A glutamate on a helix, flanked by hydrophobic side chains, lies at the center of this binding site. The target is a DUF3077 domain-containing protein from Gammaproteobacteria, and the binder is an antibody Fv with a heavy chain (HC) and a light chain (LC). All structures here are models, and every effect on binding is a computed estimate that no experiment has checked.

Target: MLKIVPDPPSPQDHAHFLEDTLVRALEYAFCALTVANQAVQLKPRSPGAILMLAAAHEMEAVRTLLESALAQVQHSAQTPSEPPTLH

Starting design: VH: QVQLVQSGAEVKKPGSSVKVSCKASGGLFNMLFTHWVRQAPGQGLEWIGRILPRYNVIKYNQKFKGRATITADKSTSTAYMELSSLRSEDTAVYYCARHALPFLSIMAYWGQGTLVTVSS VL: QIQLTQSPSSLSASVGDRVTITCSASSSVGYIYWYQQKPGKAPKAWIYYTDELASGVPSRFSGSGSGTDYTLTISSLQPEDFATYYCQQDSSLPYTFGGGTKVEIK

Predicted complex (target, then binder):
Amino acid sequence: MLKIVPDPPSPQDHAHFLEDTLVRALEYAFCALTVANQAVQLKPRSPGAILMLAAAHEMEAVRTLLESALAQVQHSAQTPSEPPTLH
Amino acid sequence: QVQLVQSGAEVKKPGSSVKVSCKASGGLFNMLFTHWVRQAPGQGLEWIGRILPRYNVIKYNQKFKGRATITADKSTSTAYMELSSLRSEDTAVYYCARHALPFLSIMAYWGQGTLVTVSS
Amino acid sequence: QIQLTQSPSSLSASVGDRVTITCSASSSVGYIYWYQQKPGKAPKAWIYYTDELASGVPSRFSGSGSGTDYTLTISSLQPEDFATYYCQQDSSLPYTFGGGTKVEIK
């Protein structure tokens, strides 16, 4: 983790920052997966690597959910007559 | 080593369009923002917009609304900025710039610049 | 949009001088970035997040500030430090730069 992390958007800026918040979460997920994969490569097929791969699979699922949410936000921006719905 | 290599200088007439390219080396192009910034002769820096290629997340400076189009080709690691309805005040050096890492928001790497001259 | 006002717009100084450049934001920002630009060249990232020097930046450079008021200081100016310095904010769209401070040889 870098020692400097940008602050999240304030609540008053919700309409301008939802997409940016999701992108920020995806950036964190990308970096976490990169670190996990590097850790696996230190001792492949070890018990620790197997546990790390399981954690990486869960993070991939989180990334997929975040990607789905981002797609919904991007789609709703094209049709702004209804509020976005996150599933 | 990260390098951003831009297309060559252009001379354009008022009312026309220009499309500047920015080819990135390195394997993180899709997950890093590419920015476009311009600098008129003897003037300061002006932000045009940015793109995150993996998710096609694009933001523009409203000053360029309707005239600037930023795109990326993920397979060639190349970003593009097209500016239409050119005016003489669009004469500037156009830079692409990129973050070094996700969530590190400084423009760490810059292309060499592309001079666009708009004259009749 | 957030305007960044740099002061002075230019200065002349001798090698060895202490130089201070200010950047004032029209509304509060959490941090500022600094860039160095030499004539005919692209800007270079110089200081991250107000006070973190970019790789290769000499320790005679420092940054400080908070809220609306930020500074870049060169403790003992060297010949290679003659350039234009820009501050930049990314707290609000559009991202904006200061007007620049040109540091010239006296």

Numbering runs sequentially along each chain and follows no antibody scheme. Binder residues carry HC or LC, and unprefixed residues belong to the target.

In the starting model, the central glutamate, E27, is surrounded by HC M31, HC P102 and HC F103, while HC L28 rests against nearby F30. Further along the helix, HC F33, HC L52 and HC V57 gather around V23. CDR-H2 also reaches a second helical stretch, where HC R54 and HC Y55 engage E67.

## Design 1: HC M31H/F103Y

HC M31, in CDR-H1, lies against L26, E27 and F30, and HC F103, in CDR-H3, covers E27, Y28 and C31. Swapping them for histidine and tyrosine is predicted to be neutral, so the start remains the working design. The histidine keeps only F30, while the tyrosine retains the old contacts and adds a backbone hydrogen bond to E27. A loss may offset a gain, but neither swap is tested alone.

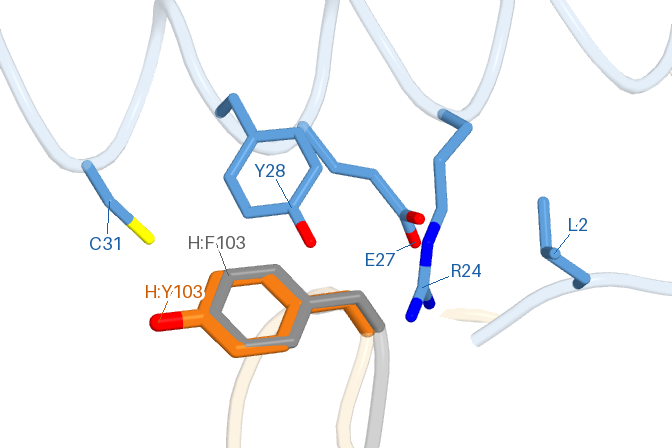
HC F103Y, with the old side chain in gray, the new one in orange, and target residues including E27, Y28 and C31 in blue. These views use one predicted model apiece and draw its polar contacts as dashes; the text follows the consensus of the predictions, so the two can differ.

## Design 2: HC M31Y

Tyrosine now replaces the methionine that spans L26, E27 and F30. The swap is predicted to be deleterious and is dropped. The model gives no reliable placement for this variant, so one can only infer that a rigid phenol ring fits less well than a flexible chain.

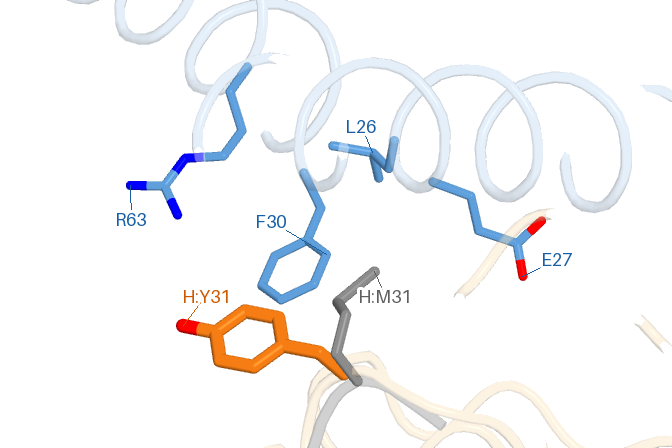
HC M31Y beside target residues L26, E27, F30 and R63.

## Design 3: HC M31I

Isoleucine offers the same L26, E27 and F30 patch a hydrophobic side chain close to methionine in size. It is predicted to be very harmful, and methionine stays. The resulting complex is too uncertain to read for contacts. Hydrophobicity alone seems insufficient, perhaps because isoleucine branches near the backbone and has a shorter reach.

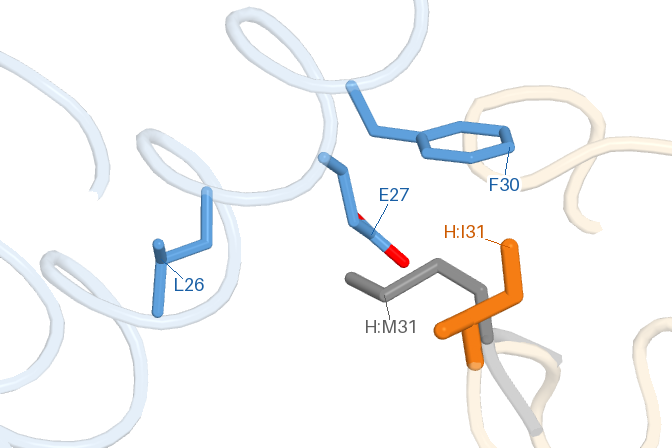
HC M31I with target residues L26, E27 and F30.

## Design 4: HC M31R/A108G

Arginine takes over from the methionine at L26, E27 and F30, and glycine replaces HC A108, a CDR-H3 residue with no lasting target contact. Predicted to be strongly deleterious, the pair is discarded. No dependable binding geometry emerges. A charge may be unwelcome beside L26 and F30, or glycine may loosen the loop, and the two effects cannot be separated.

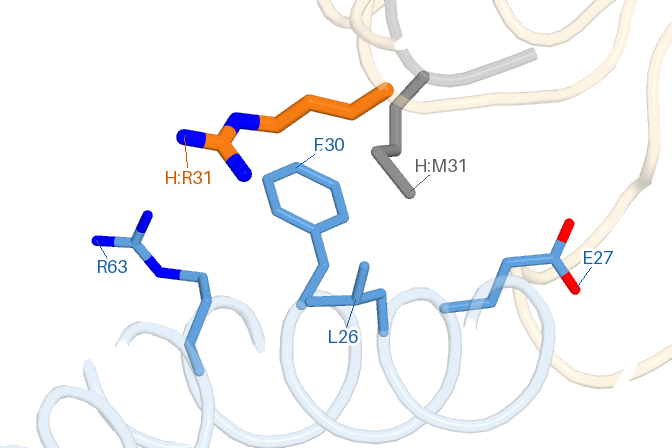
HC M31R near target residues L26, E27, F30 and R63.

## Design 5: HC Y55F

HC Y55, in CDR-H2, nestles against L26, E67 and L70, with a hydrogen bond to E67 and a backbone hydrogen bond to Q74. Phenylalanine removes only its hydroxyl. This is predicted to be highly harmful, so tyrosine is kept. Although the new complex cannot be placed with confidence, a likely explanation is that the hydroxyl anchors the ring to the E67 carboxylate.

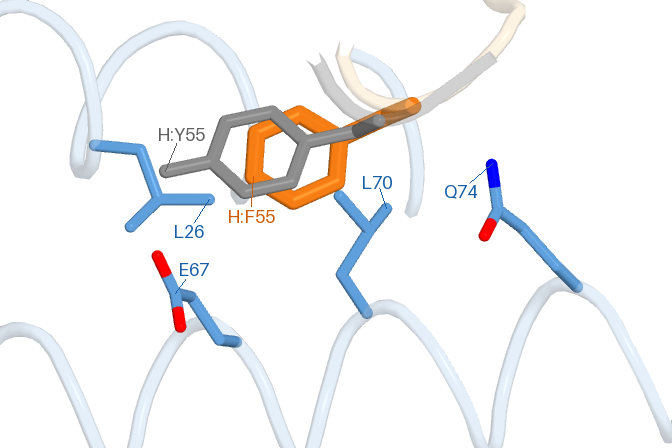
HC Y55F among target residues L26, E67, L70 and Q74.

## Design 6: HC M31P/LC E52Q

Proline replaces the methionine lying on L26, E27 and F30, while glutamine replaces LC E52, which makes no consistent contact from CDR-L2. The combination is predicted to be severely deleterious and is left behind. Its modeled arrangement is unreliable. Proline, which is short and restricts the backbone, is the likelier cause given the other swaps at this position, though the LC swap may contribute.

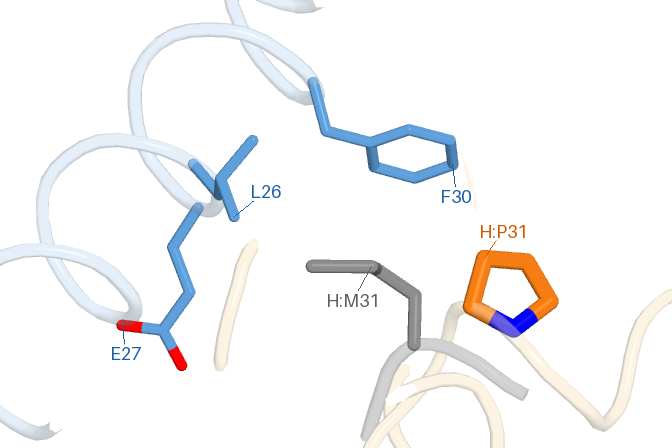
HC M31P next to target residues L26, E27 and F30.

## Design 7: HC F103L

The aromatic ring covering E27, Y28 and C31 gives way to leucine. This swap is predicted to be beneficial, and the variant becomes the working design. Leucine touches the same residues, the antibody shifts on the target, and a backbone hydrogen bond to E27 forms. A smaller hydrophobic group may let the loop settle better. The bond need not be the whole explanation, since tyrosine also makes it in Design 1.

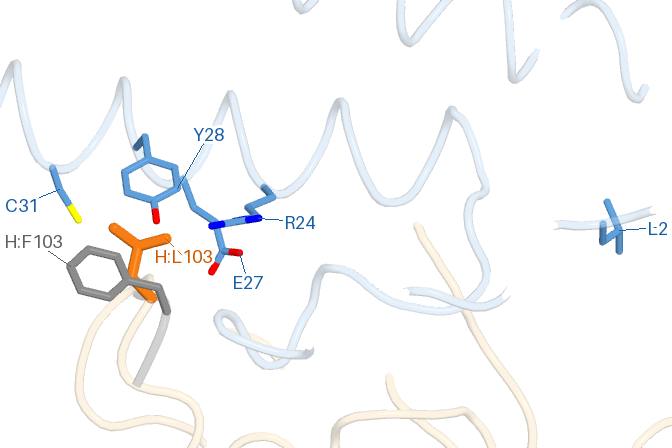
HC F103L with target residues L2, R24, E27, Y28 and C31.

## Design 8: LC Y31L

LC Y31, in CDR-L1, only grazes the target loop at P8 and P9. Leucine here is predicted to be harmless but brings no gain, so it is not adopted. The binder shifts, and the leucine finds no regular partner. The tyrosine's glancing contact apparently contributes little in this background.

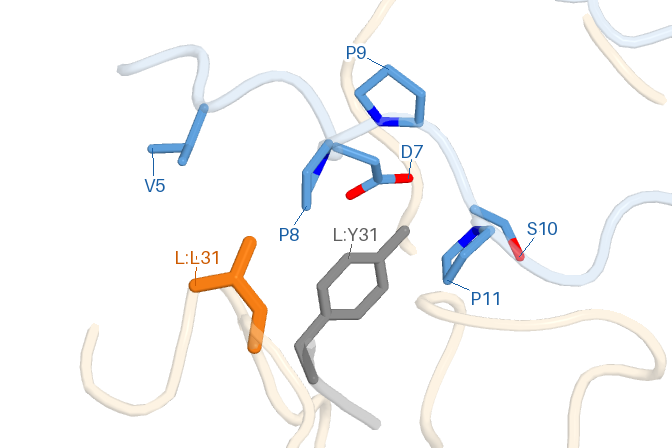
LC Y31L alongside target residues V5 and D7 through P11.

## Design 9: HC L103G/LC G30S

Glycine strips away the leucine side chain that meets E27, Y28 and C31, and serine replaces LC G30, which has no stable contact. Together they are predicted to be very harmful, and neither is retained. With no trustworthy structure to inspect, lost packing and a floppier CDR-H3 are plausible causes, but the serine cannot be excluded.

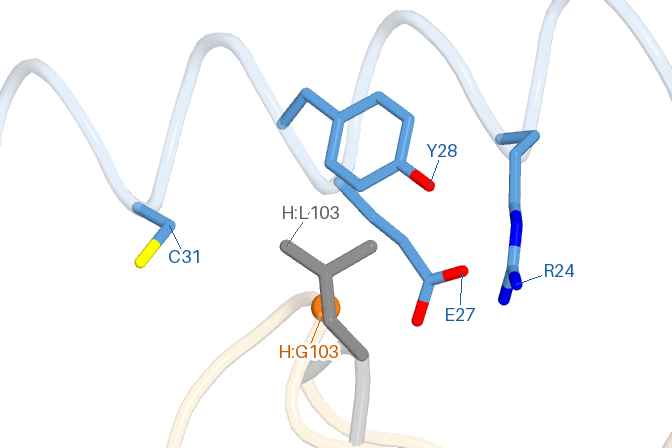
HC L103G facing target residues R24, E27, Y28 and C31.

## Design 10: HC S105L

HC S105 sits in CDR-H3 without a persistent target partner. Changing it to leucine is predicted to be deleterious, and serine stays. The leucine finds no partner either, but the binder moves: LC Y31 gains contact with V5, and HC R50 loses a salt bridge to D20. The added bulk may therefore act indirectly, at the cost of a useful charge pair.

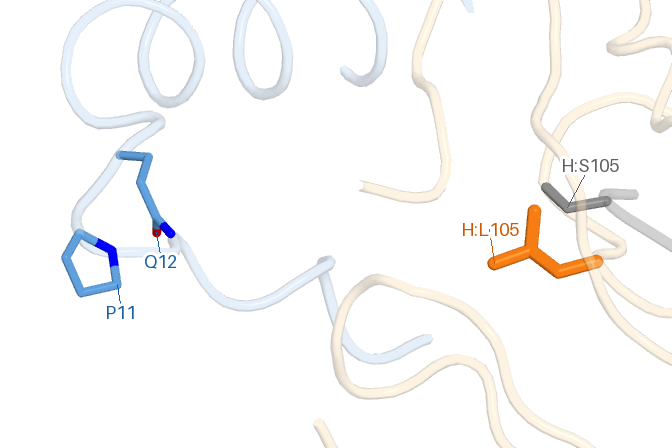
HC S105L with target residues P11 and Q12.

## Design 11: LC L93R

Arginine replaces LC L93, a CDR-L3 residue that does not consistently reach the target. The swap is predicted to be helpful and joins HC F103L in the working design. The arginine forms a salt bridge with D20, while HC K59 gives up its own bridge to that residue. The long, positive side chain probably serves this aspartate better than the lysine does.

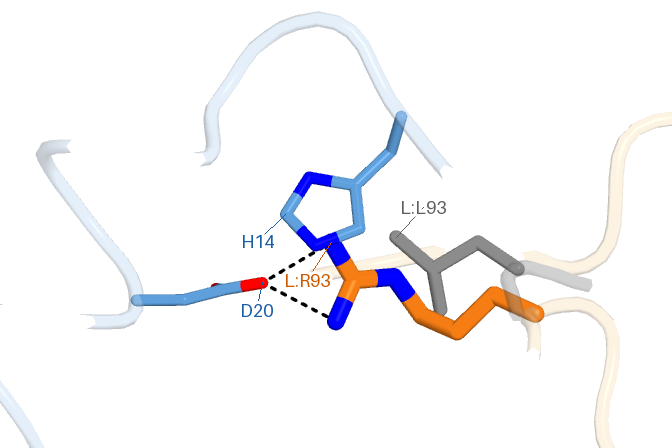
LC L93R near target residues H14 and D20.

## Design 12: HC F33L

HC F33, in CDR-H1, presses against V23. Leucine in its place is predicted to be strongly deleterious, so the ring is kept. The leucine leaves V23 and merely brushes E27. HC L52 picks up contact with V23, but HC L103 loses its backbone hydrogen bond to E27. The ring may both cover the valine and help position CDR-H3, which would explain why the same swap fares so differently in Design 7.

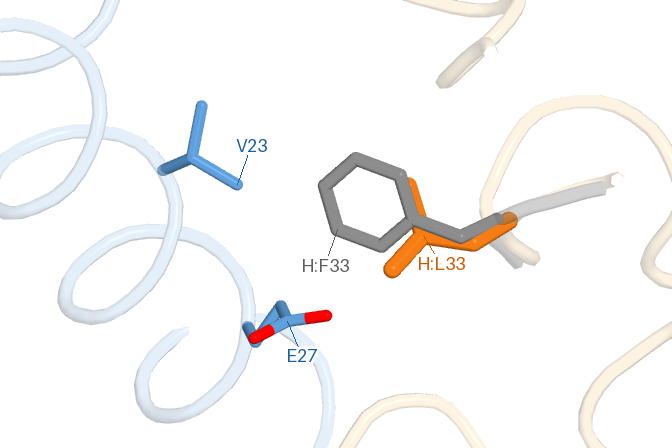
HC F33L beside target residues V23 and E27.

## Design 13: HC K59N/L101Q

Asparagine replaces HC K59 of CDR-H2, which hydrogen-bonds to H16 and forms a salt bridge with E19. Glutamine replaces HC L101 of CDR-H3, which has no regular contact. The pair is predicted to be beneficial, and both enter the working design.

The asparagine only skims E19, whereas the glutamine hydrogen-bonds to the backbone of K3. The binder also shifts, bringing HC L52 against V23. A new hold on the target's N-terminal segment and closer packing may outweigh the lysine's lost interactions, but neither swap can be credited alone.

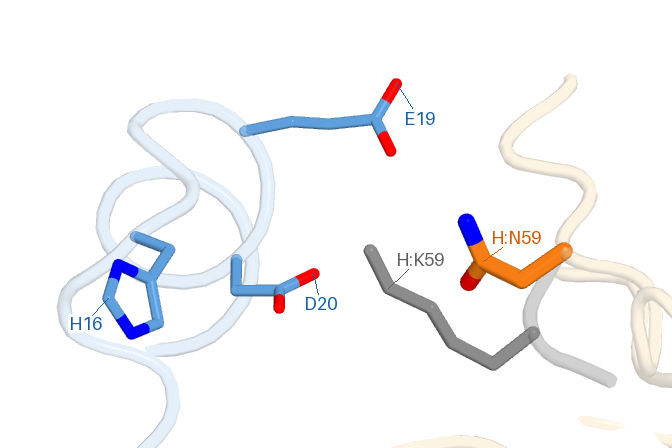
HC K59N with target residues H16, E19 and D20.

## Design 14: LC S92Y

LC S92, in CDR-L3, has no sustained contact with the target. Tyrosine is predicted to be neutral here, leaving the working design unchanged. The ring lightly touches H14, the binder shifts, and HC M31 slips off L26. So marginal a new contact probably has little to offer.

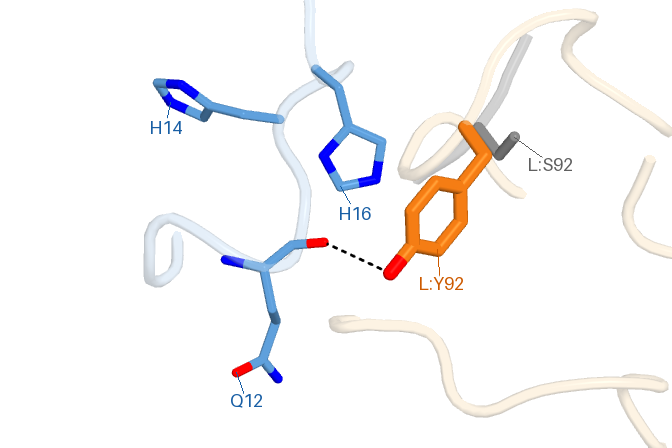
LC S92Y near target residues Q12, H14 and H16.

## Design 15: HC L104Y

Tyrosine replaces HC L104, a CDR-H3 residue in faint contact with V5. The swap is predicted to be harmless, with no clear benefit, and is not carried forward. The tyrosine lies against V5 and hydrogen-bonds to the backbone of P6, while HC V57 gains contact with L70. These added contacts do not explain the lack of improvement.

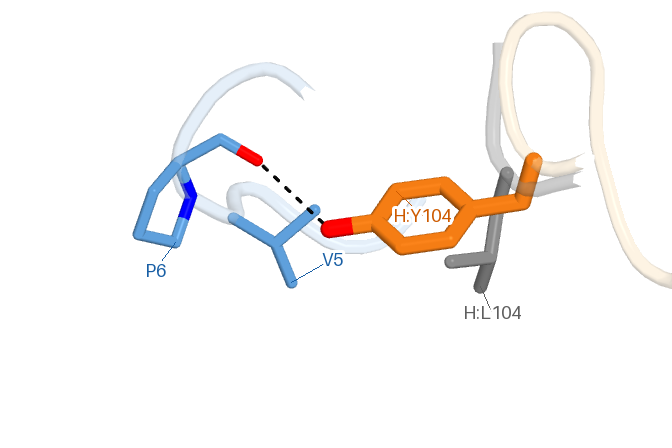
HC L104Y next to target residues V5 and P6.

## Design 16: LC Y95T

LC Y95, another CDR-L3 residue without a firm target contact, becomes threonine. The effect is predicted to be neutral, and tyrosine remains. Threonine does not engage the target either, and HC M31 again loses L26, which suggests that this particular contact is dispensable.

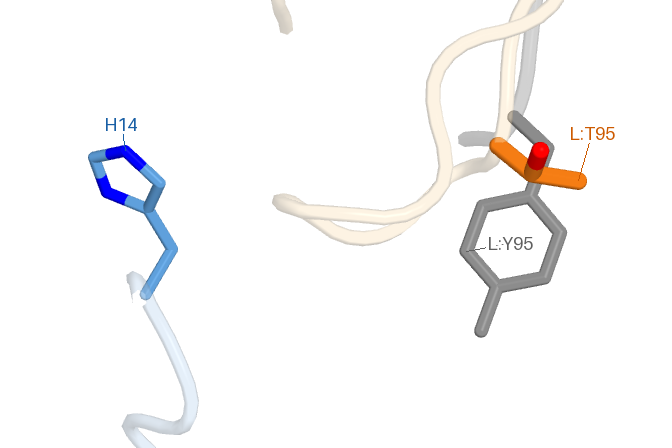
LC Y95T with target residue H14.

## The final design and what the site favors

Design 13 is the best of the series. It carries HC K59N/L101Q/F103L and LC L93R, has a confidently modeled interface, and is predicted to be far better than the start.

Final design: VH: QVQLVQSGAEVKKPGSSVKVSCKASGGLFNMLFTHWVRQAPGQGLEWIGRILPRYNVINYNQKFKGRATITADKSTSTAYMELSSLRSEDTAVYYCARHAQPLLSIMAYWGQGTLVTVSS VL: QIQLTQSPSSLSASVGDRVTITCSASSSVGYIYWYQQKPGKAPKAWIYYTDELASGVPSRFSGSGSGTDYTLTISSLQPEDFATYYCQQDSSRPYTFGGGTKVEIK

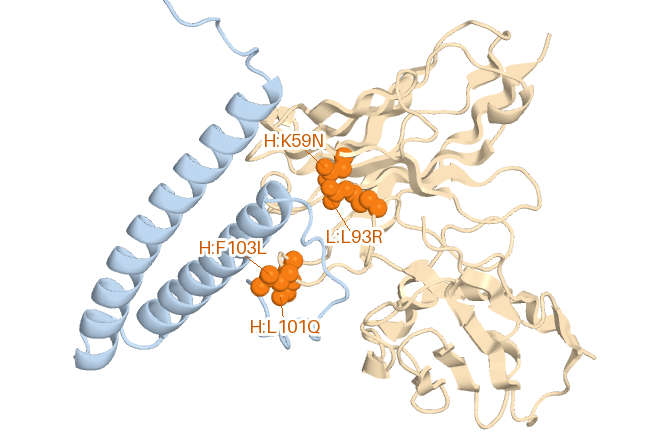
The whole final complex, with the target in pale blue, the binder in pale orange, and side chains that differ from the start as orange spheres.

The predictions favor a closely fitted hydrophobic surface over the helix from V23 to C31: flexible methionine at HC 31, an aromatic ring at HC 33, and leucine in preference to phenylalanine at HC 103. HC L28, HC L52, HC V57 and HC P102 complete this surface in the model, though none is varied.

Around that core, the models favor polar groups with specific partners. Tyrosine at HC 55 bonds to E67, and arginine at LC 93 joins HC R50 at D20. Glutamine at HC 101 reaches the K3 backbone and is favored in combination with asparagine at HC 59.

The predictions argue against tyrosine or isoleucine at HC 31, removing the HC Y55 hydroxyl, and leucine at HC 33 or HC 105. Arginine or proline at HC 31 and glycine at HC 103 are also suspect, although they appear only in paired swaps. The swaps at HC 104 and at LC 31, 92 and 95, near the target's loop, leave predicted binding about the same, so an extra contact there is not by itself a reason to keep a swap.